Client: What is the target, and where does the binder sit on it?

Consultant: It is a DUF4440 domain-containing protein from Pseudomonadota. The site spans one face of a helix, several strands and neighbouring loops, including the end of the chain. All structures and outcomes here are computed predictions, with no assay behind them.

Client: The target sequence is: MEFKINNMLKTIGLVALLFLTTGCVQKDMDLADKTEIEIESEVNQAFKGLIEAVKSLNVELYLSFLDKEKFTSLNEDGSVFHNFSDFENMFRQQIHFLEKYESLLFENVKITVINRSTAVLVNEYIAEVVLKSGETVSASGAGTQVWSKESGSWKLVNISGSMKTKN

The starting design, an 80-residue minibinder, is: MTEEEKRKTREFFKFQFSQLAFRARNAQTLEQYKTTRKNMKVLAKLIEDNGFENDDEIKETYKELKEDVEELKEVVKALE

Folding the sequences together gives this model.
């Protein structure tokens, strides 16, 4: 079966939810665990910012979270964007057609800290999008993100998307 | 519309066709198939609204997608 390249709106630029603070428990004294908790929190905040940017259709804010020198992405059909410029061009086209997100939900988000400057985020997403034409598009799937702080702030260096099979 | 803008828009439509074809061929539930069919109709409307219904590349690509999806119709009905 020959493979044809395409990209659904929702397989790129996936995003998640954050929740309110709940402080109450004394911290353990392991400095290594504390450092990972802090890094996870920083990446989670960056991820939340990415979500708010795409939900508000703020293209420039969304793109500001991406590492313009290192960014790559894998689409669910096996096609790739080898650089930021190719991704940016497609992303701008996709956003151009959108009126709003009716809903955008990320579930089962897990952030794995690799080191002080690198983390991997996995997620599952469900989206309902309203186009400027008035049509509604529905999509769900899963995604992986690689975040890096090597440039001085947390930047997304990779997004990969996948279609979910049945449970 | 400039030639560069046309090129980018054509790339966007072709890109969406590939994703829909992938989703159709890999649908494992009737719901997944129906969602792909709905999204295909939405994409067709976007093509018309933006004046690409007579673009040679777009017409050929959409025809291939439509044929692929129609061939799966009876197989997917059995998932019900």
């Amino acid at each position: 079966m020959e493979f044809k390249i395409n990209n659904m709106l929702k397989t790129i630029g996936l995003v998640a939810l954050l929740f309110l603070t709940t402080g109450c428990v004394q911290k353990d004294m392991d400095l290594a665990d504390k450092t990972e908790i802090e890094i996870e929190s920083e990446v989670n905040q960056a991820f939340k910012g990415l979500i708010e940017a795409v939900k508000s259709l703020n293209v420039e804010l969304y793109l500001s979270f991406l590492d313009k020198e290192k960014f790559t992405s894998l689409n669910e059909d096996g096609s790739v964007f080898h650089n930021f410029s190719d991704f940016e061009n497609m992303f701008r086209q996709q956003i151009h057609f959108l009126e709003k997100y009716e809903s955008l939900l990320f579930e089962n988000v897990k952030i794995t800290v690799i080191n002080r400057s690198t983390a991997v985020l996995v997620n599952e997403y469900i989206a309902e999008v309203v186009l400027k034409s008035g049509e509604t598009v529905s999509a769900s799937g899963a995604g992986t993100q690689v975040w890096s702080k090597e440039s001085g702030s947390w930047k997304l260096v990779n997004i990969s998307g996948s279609m979910k099979t049945k449970n | 519309m400039t030639e560069e803008e046309k090129r980018k828009t054509r790339e966007f439509f072709k890109f969406q066709f590939s994703q829909l074809a992938f989703r159709a061929r890999n649908a494992q539930t009737l719901e997944q198939y129906k969602t792909t069919r709905k999204n295909m109709k939405v994409l067709a409307k976007l093509i018309e609204d933006n004046g690409f219904e007579n673009d040679d590349e777009i017409k050929e690509t959409y025809k291939e997608l439509k044929e692929d999806v129609e061939e799966l119709k009876e197989v997917v009905k059995a998932l019900e």

For the first round, should I prioritize binder Asn39 to Tyr?

Consultant: No, predicted binding falls. Asn39, in the binder's second helix, hydrogen-bonds to the backbone of target Ser138. Tyrosine keeps that bond and adds packing against target Asn6 and Val137, but the binder shifts and its Lys45 loses contact with target Glu135. The ring may be too bulky to fit without moving the helix. The starting design remains the parent, the best so far, on which the next mutation is made.

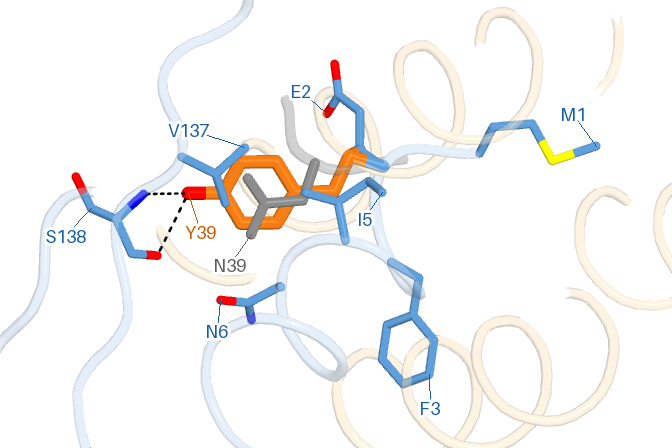
Binder Asn39 to Tyr near target Asn6, Val137 and Ser138, with the old side chain gray, the new one orange and target residues blue. These views use one predicted model apiece and draw its polar contacts as dashes; a bond that most other predictions lack is treated as absent in the text.

Client: Does Phe15 to Ile gain or lose affinity relative to the parent?

Consultant: It loses predicted affinity. Phe15, in the first helix, lies against target Asn75, Phe81 and Met90. Isoleucine no longer reaches Asn75, and the binder shifts, its Phe12 leaving target Met90 while its Val42 meets target Val137. Both side chains are hydrophobic, so the ring's reach and flat shape probably matter here.

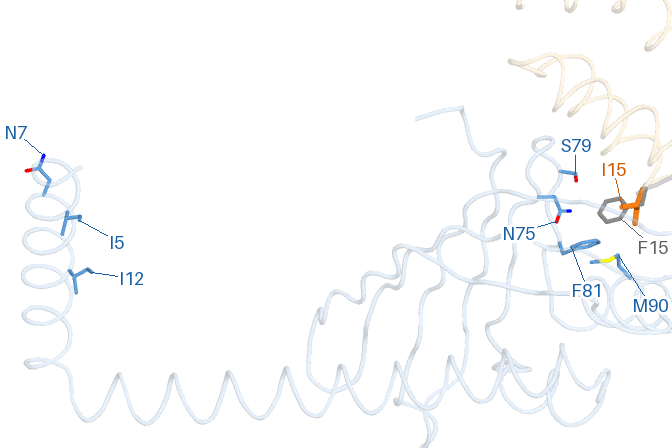
Binder Phe15 to Ile, with target Asn75, Phe81 and Met90.

Client: Is Phe17 to Ile bad news for binding?

Consultant: No, the prediction is good news, and this becomes the parent. Neither residue makes steady contact with the target from this spot in the first helix. Binder Gln32 gains packing against target Met163, so the benefit may be indirect, perhaps through how the helices settle together.

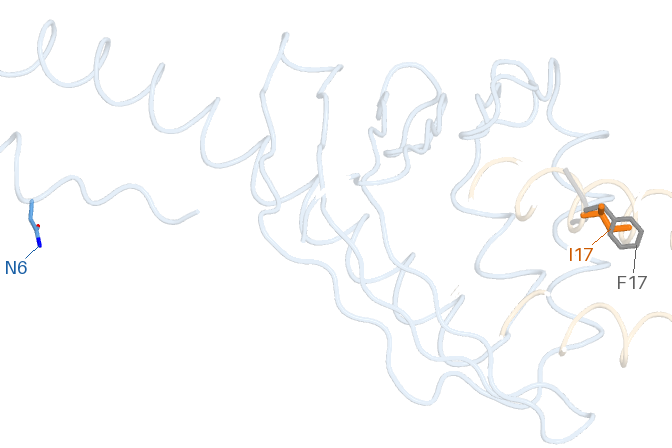
Binder Phe17 to Ile, with target Asn6.

Client: What's the verdict on Arg23 to Tyr?

Consultant: Strongly unfavorable, with much weaker predicted binding. From the first helix, Arg23 forms a salt bridge with target Glu76, hydrogen-bonds to the backbone of Ser140 and rests against Met163. Tyrosine still touches Met163 and hydrogen-bonds to Glu76, but the charge pairing and the backbone bond disappear. Binder Gln32 and Thr35 also lose their packing on target Met163 and Ser138, respectively. A neutral ring seems a poor substitute for arginine's long, charged arm.

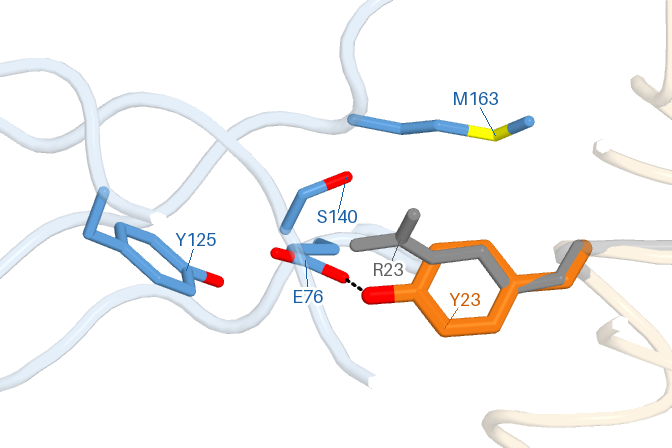
Binder Arg23 to Tyr, with target Glu76, Tyr125, Ser140 and Met163.

Client: Suppose Ala44 to Gly is introduced. What happens to binding?

Consultant: It is predicted to improve, so Gly44 joins Ile17 in the parent. Position 44, in the second helix, has no steady target contact before or after. The contacts don't explain this gain, and since glycine usually destabilizes helices, it is no general recipe.

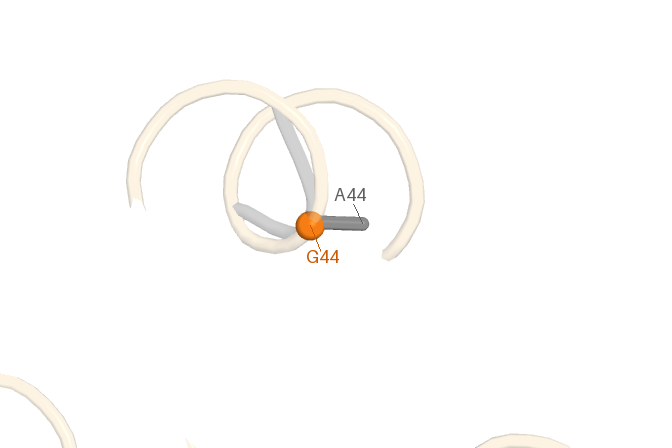
Binder Ala44 to Gly, with no target residue close enough to be drawn.

Client: Would Gln28 to Gly bind less well than the parent?

Consultant: No, about as well in the prediction, so the parent stays. Gln28, in the loop between the first two helices, lies against target Thr165 and Lys166 and hydrogen-bonds to the Lys166 backbone. Glycine only grazes Lys166. Meanwhile, binder Gln19 gains packing on target Asp77, and binder Arg23 a hydrogen bond to target Tyr125. Either these compensate, or the loop's contacts are worth little.

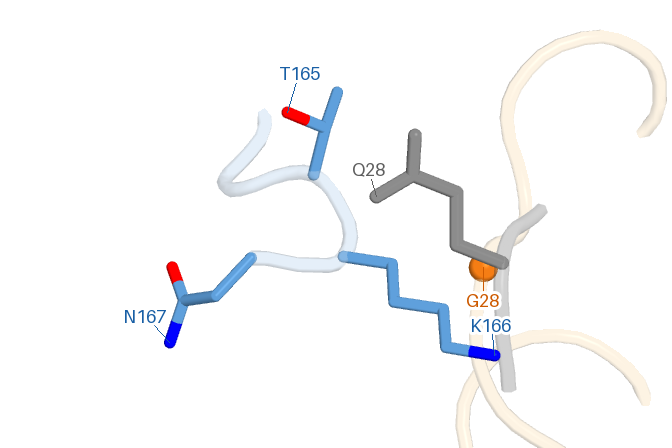
Binder Gln28 to Gly, with target Thr165, Lys166 and Asn167.

Client: Does Leu46 to Trp deserve priority?

Consultant: No, predicted binding falls sharply. Leu46, in the second helix, sits against target Phe97. Tryptophan keeps that contact and reaches target Leu131, but binder Lys8 comes away from target Gln93, and binder Val42 from target Val137. The large ring probably wedges the surfaces apart, at a cost greater than its extra contact is worth.

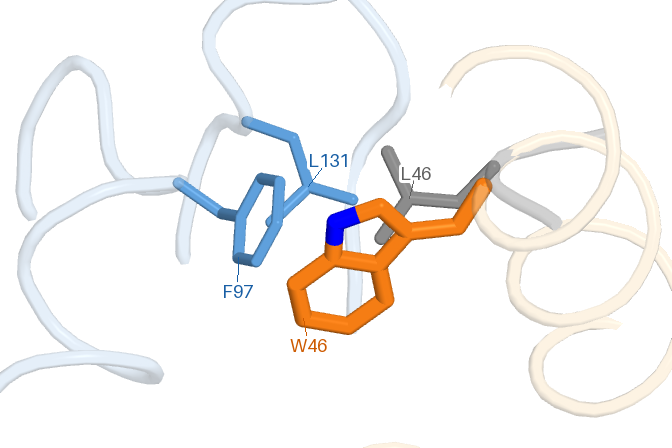
Binder Leu46 to Trp, with target Phe97 and Leu131.

Client: Is affinity gained or lost with Ala27 to Leu?

Consultant: Neither, by the prediction, and the parent is unchanged. This loop residue only brushes target Met163, whether it is alanine or leucine. The added hydrophobic bulk apparently finds nothing to bury itself against.

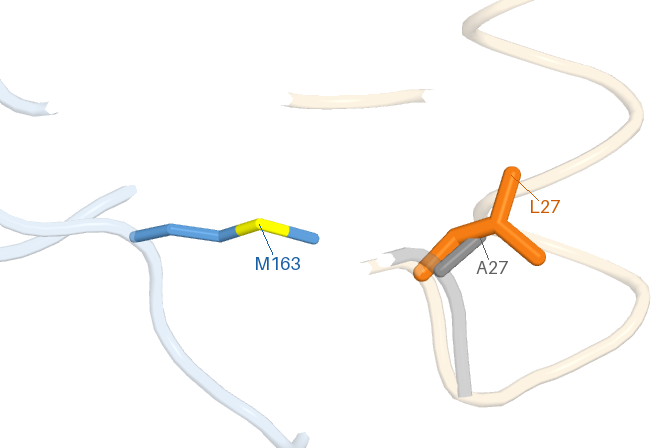
Binder Ala27 to Leu, with target Met163.

Client: Would Asn50 to Leu be bad news?

Consultant: Yes, modelled binding weakens. Asn50, in the second helix, touches target Phe97, and so does leucine. A hydrophobic side chain might seem the natural partner for that ring, but it adds no new contact. The contacts leave the loss unexplained; asparagine may simply suit the binder's local structure better.

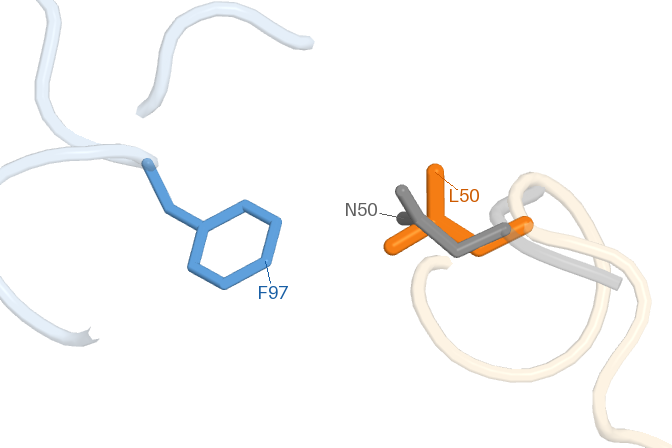
Binder Asn50 to Leu, with target Phe97.

Client: And the verdict on Lys8 to Glu?

Consultant: Indifferent, with no real change in predicted binding, so Lys8 stays. Either side chain rests against target Gln93 from the first helix, and with glutamate, binder Gln19 gains packing on target Asp77. Gln93 is uncharged, which may be why reversing the charge matters so little.

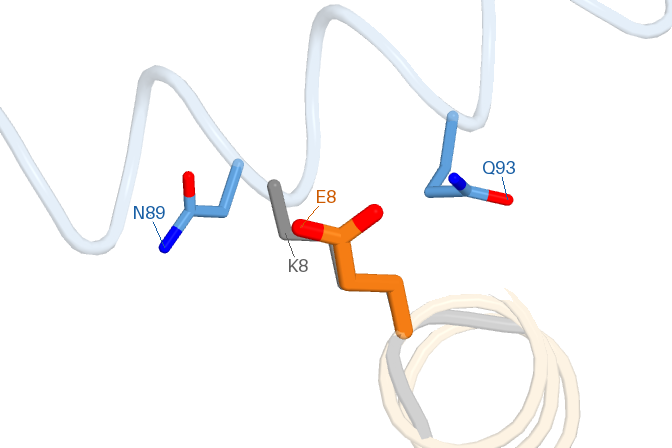
Binder Lys8 to Glu, with target Asn89 and Gln93.

Client: What would Val42 to Ala do to binding?

Consultant: It is expected to improve it, and the parent now carries Ala42 too. Val42, in the second helix, touches target Glu135 and Val137, while alanine keeps only Glu135. However, binder Lys38 gains a hydrogen bond to target Ser138 and binder Lys45 reaches target Ser133, although binder Gln32 leaves target Met163. The smaller side chain plausibly lets the helix settle closer to this strand.

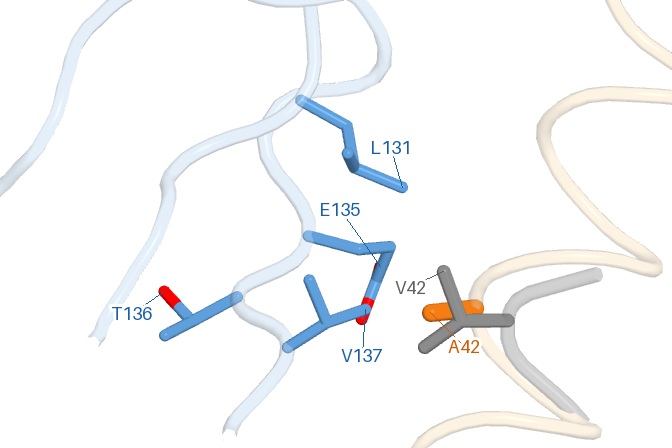
Binder Val42 to Ala, with target Leu131, Glu135, Thr136 and Val137.

Client: Does Lys45 to Arg bind less well than this parent?

Consultant: No, it is predicted to bind about as well, and isn't carried forward. Lys45, in the second helix, lies against target Ser133 and Glu135; arginine touches only Glu135. Both are long and positive, so they may serve equally beside that acidic residue, though neither shows a salt bridge.

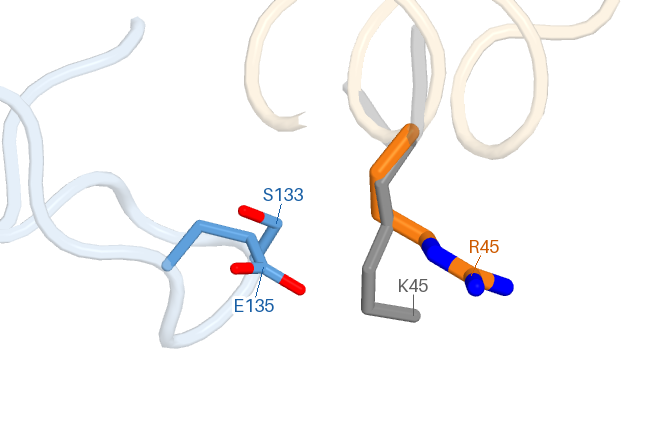
Binder Lys45 to Arg, with target Ser133 and Glu135.

Client: Should Ser18 to Asp be a priority?

Consultant: There is no particular reason, as predicted binding is about the same, and Ser18 stays. From the first helix, serine hydrogen-bonds to target Asp77, whereas aspartate hardly meets it, as like charges would suggest. That bond appears dispensable, perhaps because binder Gln19 also bonds to Asp77.

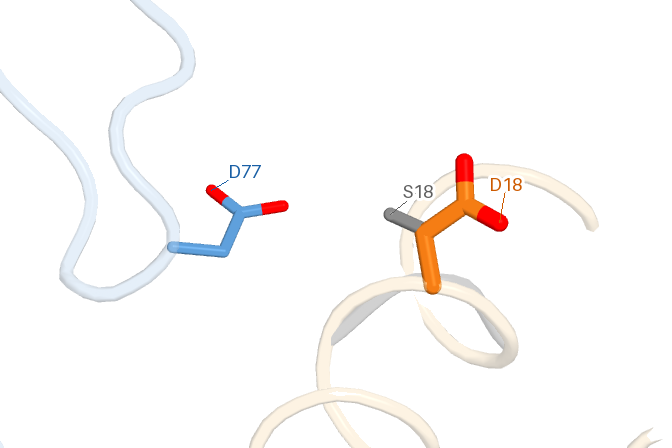
Binder Ser18 to Asp, with target Asp77.

Client: Does Ala42 to Asn gain or lose affinity?

Consultant: It loses affinity in the model. Asparagine keeps alanine's contact with target Glu135 and adds a hydrogen bond to the backbone of Thr136, while binder Gln32 returns to target Met163. Those additions don't account for a loss. Still, valine and asparagine both fare worse than alanine, which suggests that smallness counts for more here than extra contacts.

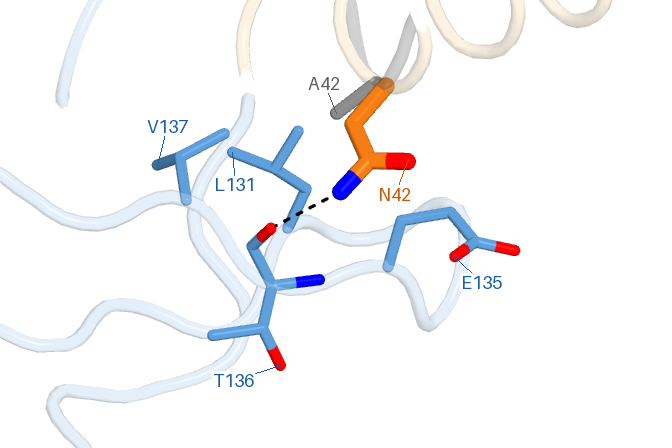
Binder Ala42 to Asn, with target Leu131, Glu135, Thr136 and Val137.

Client: Is Gln28 to Glu bad news for the binder?

Consultant: It is predicted to be neither good nor bad, so Gln28 stays. In this parent, the glutamine rests on target Thr165. Glutamate does too, and adds a hydrogen bond to the backbone of Lys166. With glycine also making little difference, this loop position seems to contribute little.

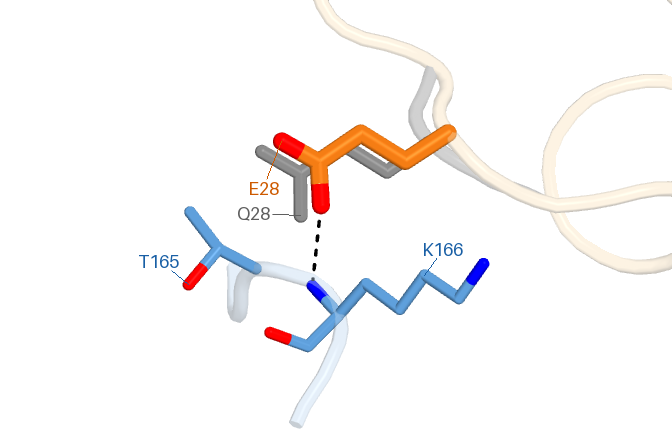
Binder Gln28 to Glu, with target Thr165 and Lys166.

Client: Which design is best overall?

Consultant: The one carrying Phe17 to Ile, Ala44 to Gly and Val42 to Ala. It is predicted to bind far better than the starting design, and its interface is modelled with confidence.

Its sequence is: MTEEEKRKTREFFKFQISQLAFRARNAQTLEQYKTTRKNMKALGKLIEDNGFENDDEIKETYKELKEDVEELKEVVKALE

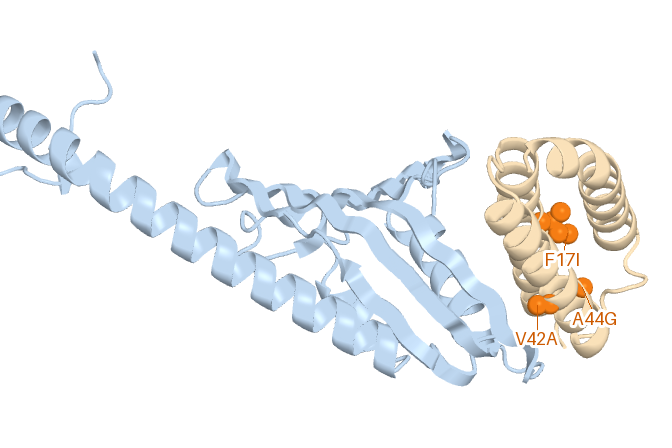
The whole final complex, with the target pale blue, the binder pale orange and the side chains that differ from the start as orange spheres.

Client: So what does this target want from a binder?

Consultant: The predictions favor hydrophobic packing beside a charged anchor. The binder's Phe12, Phe13, Phe15 and Leu46 cover the surface around target Phe81, Met90 and Phe97. Position 15 prefers an aromatic ring to isoleucine, and position 46 strongly prefers leucine to tryptophan. The anchor is binder Arg23, pairing with target Glu76 and bonding to the Ser140 backbone. Binder Phe22 lies alongside on target Glu76, Asp77 and Met163, though, like Phe12 and Phe13, it is never varied.

Along the target strand from Glu135 to Ser138, the predictions favor compact binder side chains: asparagine at 39 and alanine at 42. Asparagine also beats leucine at 50. Binder positions 8, 18, 27, 28 and 45 tolerate the substitutions tried, while Ile17 and Gly44 help without steady target contact. Avoid giving up the arginine or the ring at 15, and avoid adding bulk at 39, 42 or 46, where new contacts come with weaker predicted binding.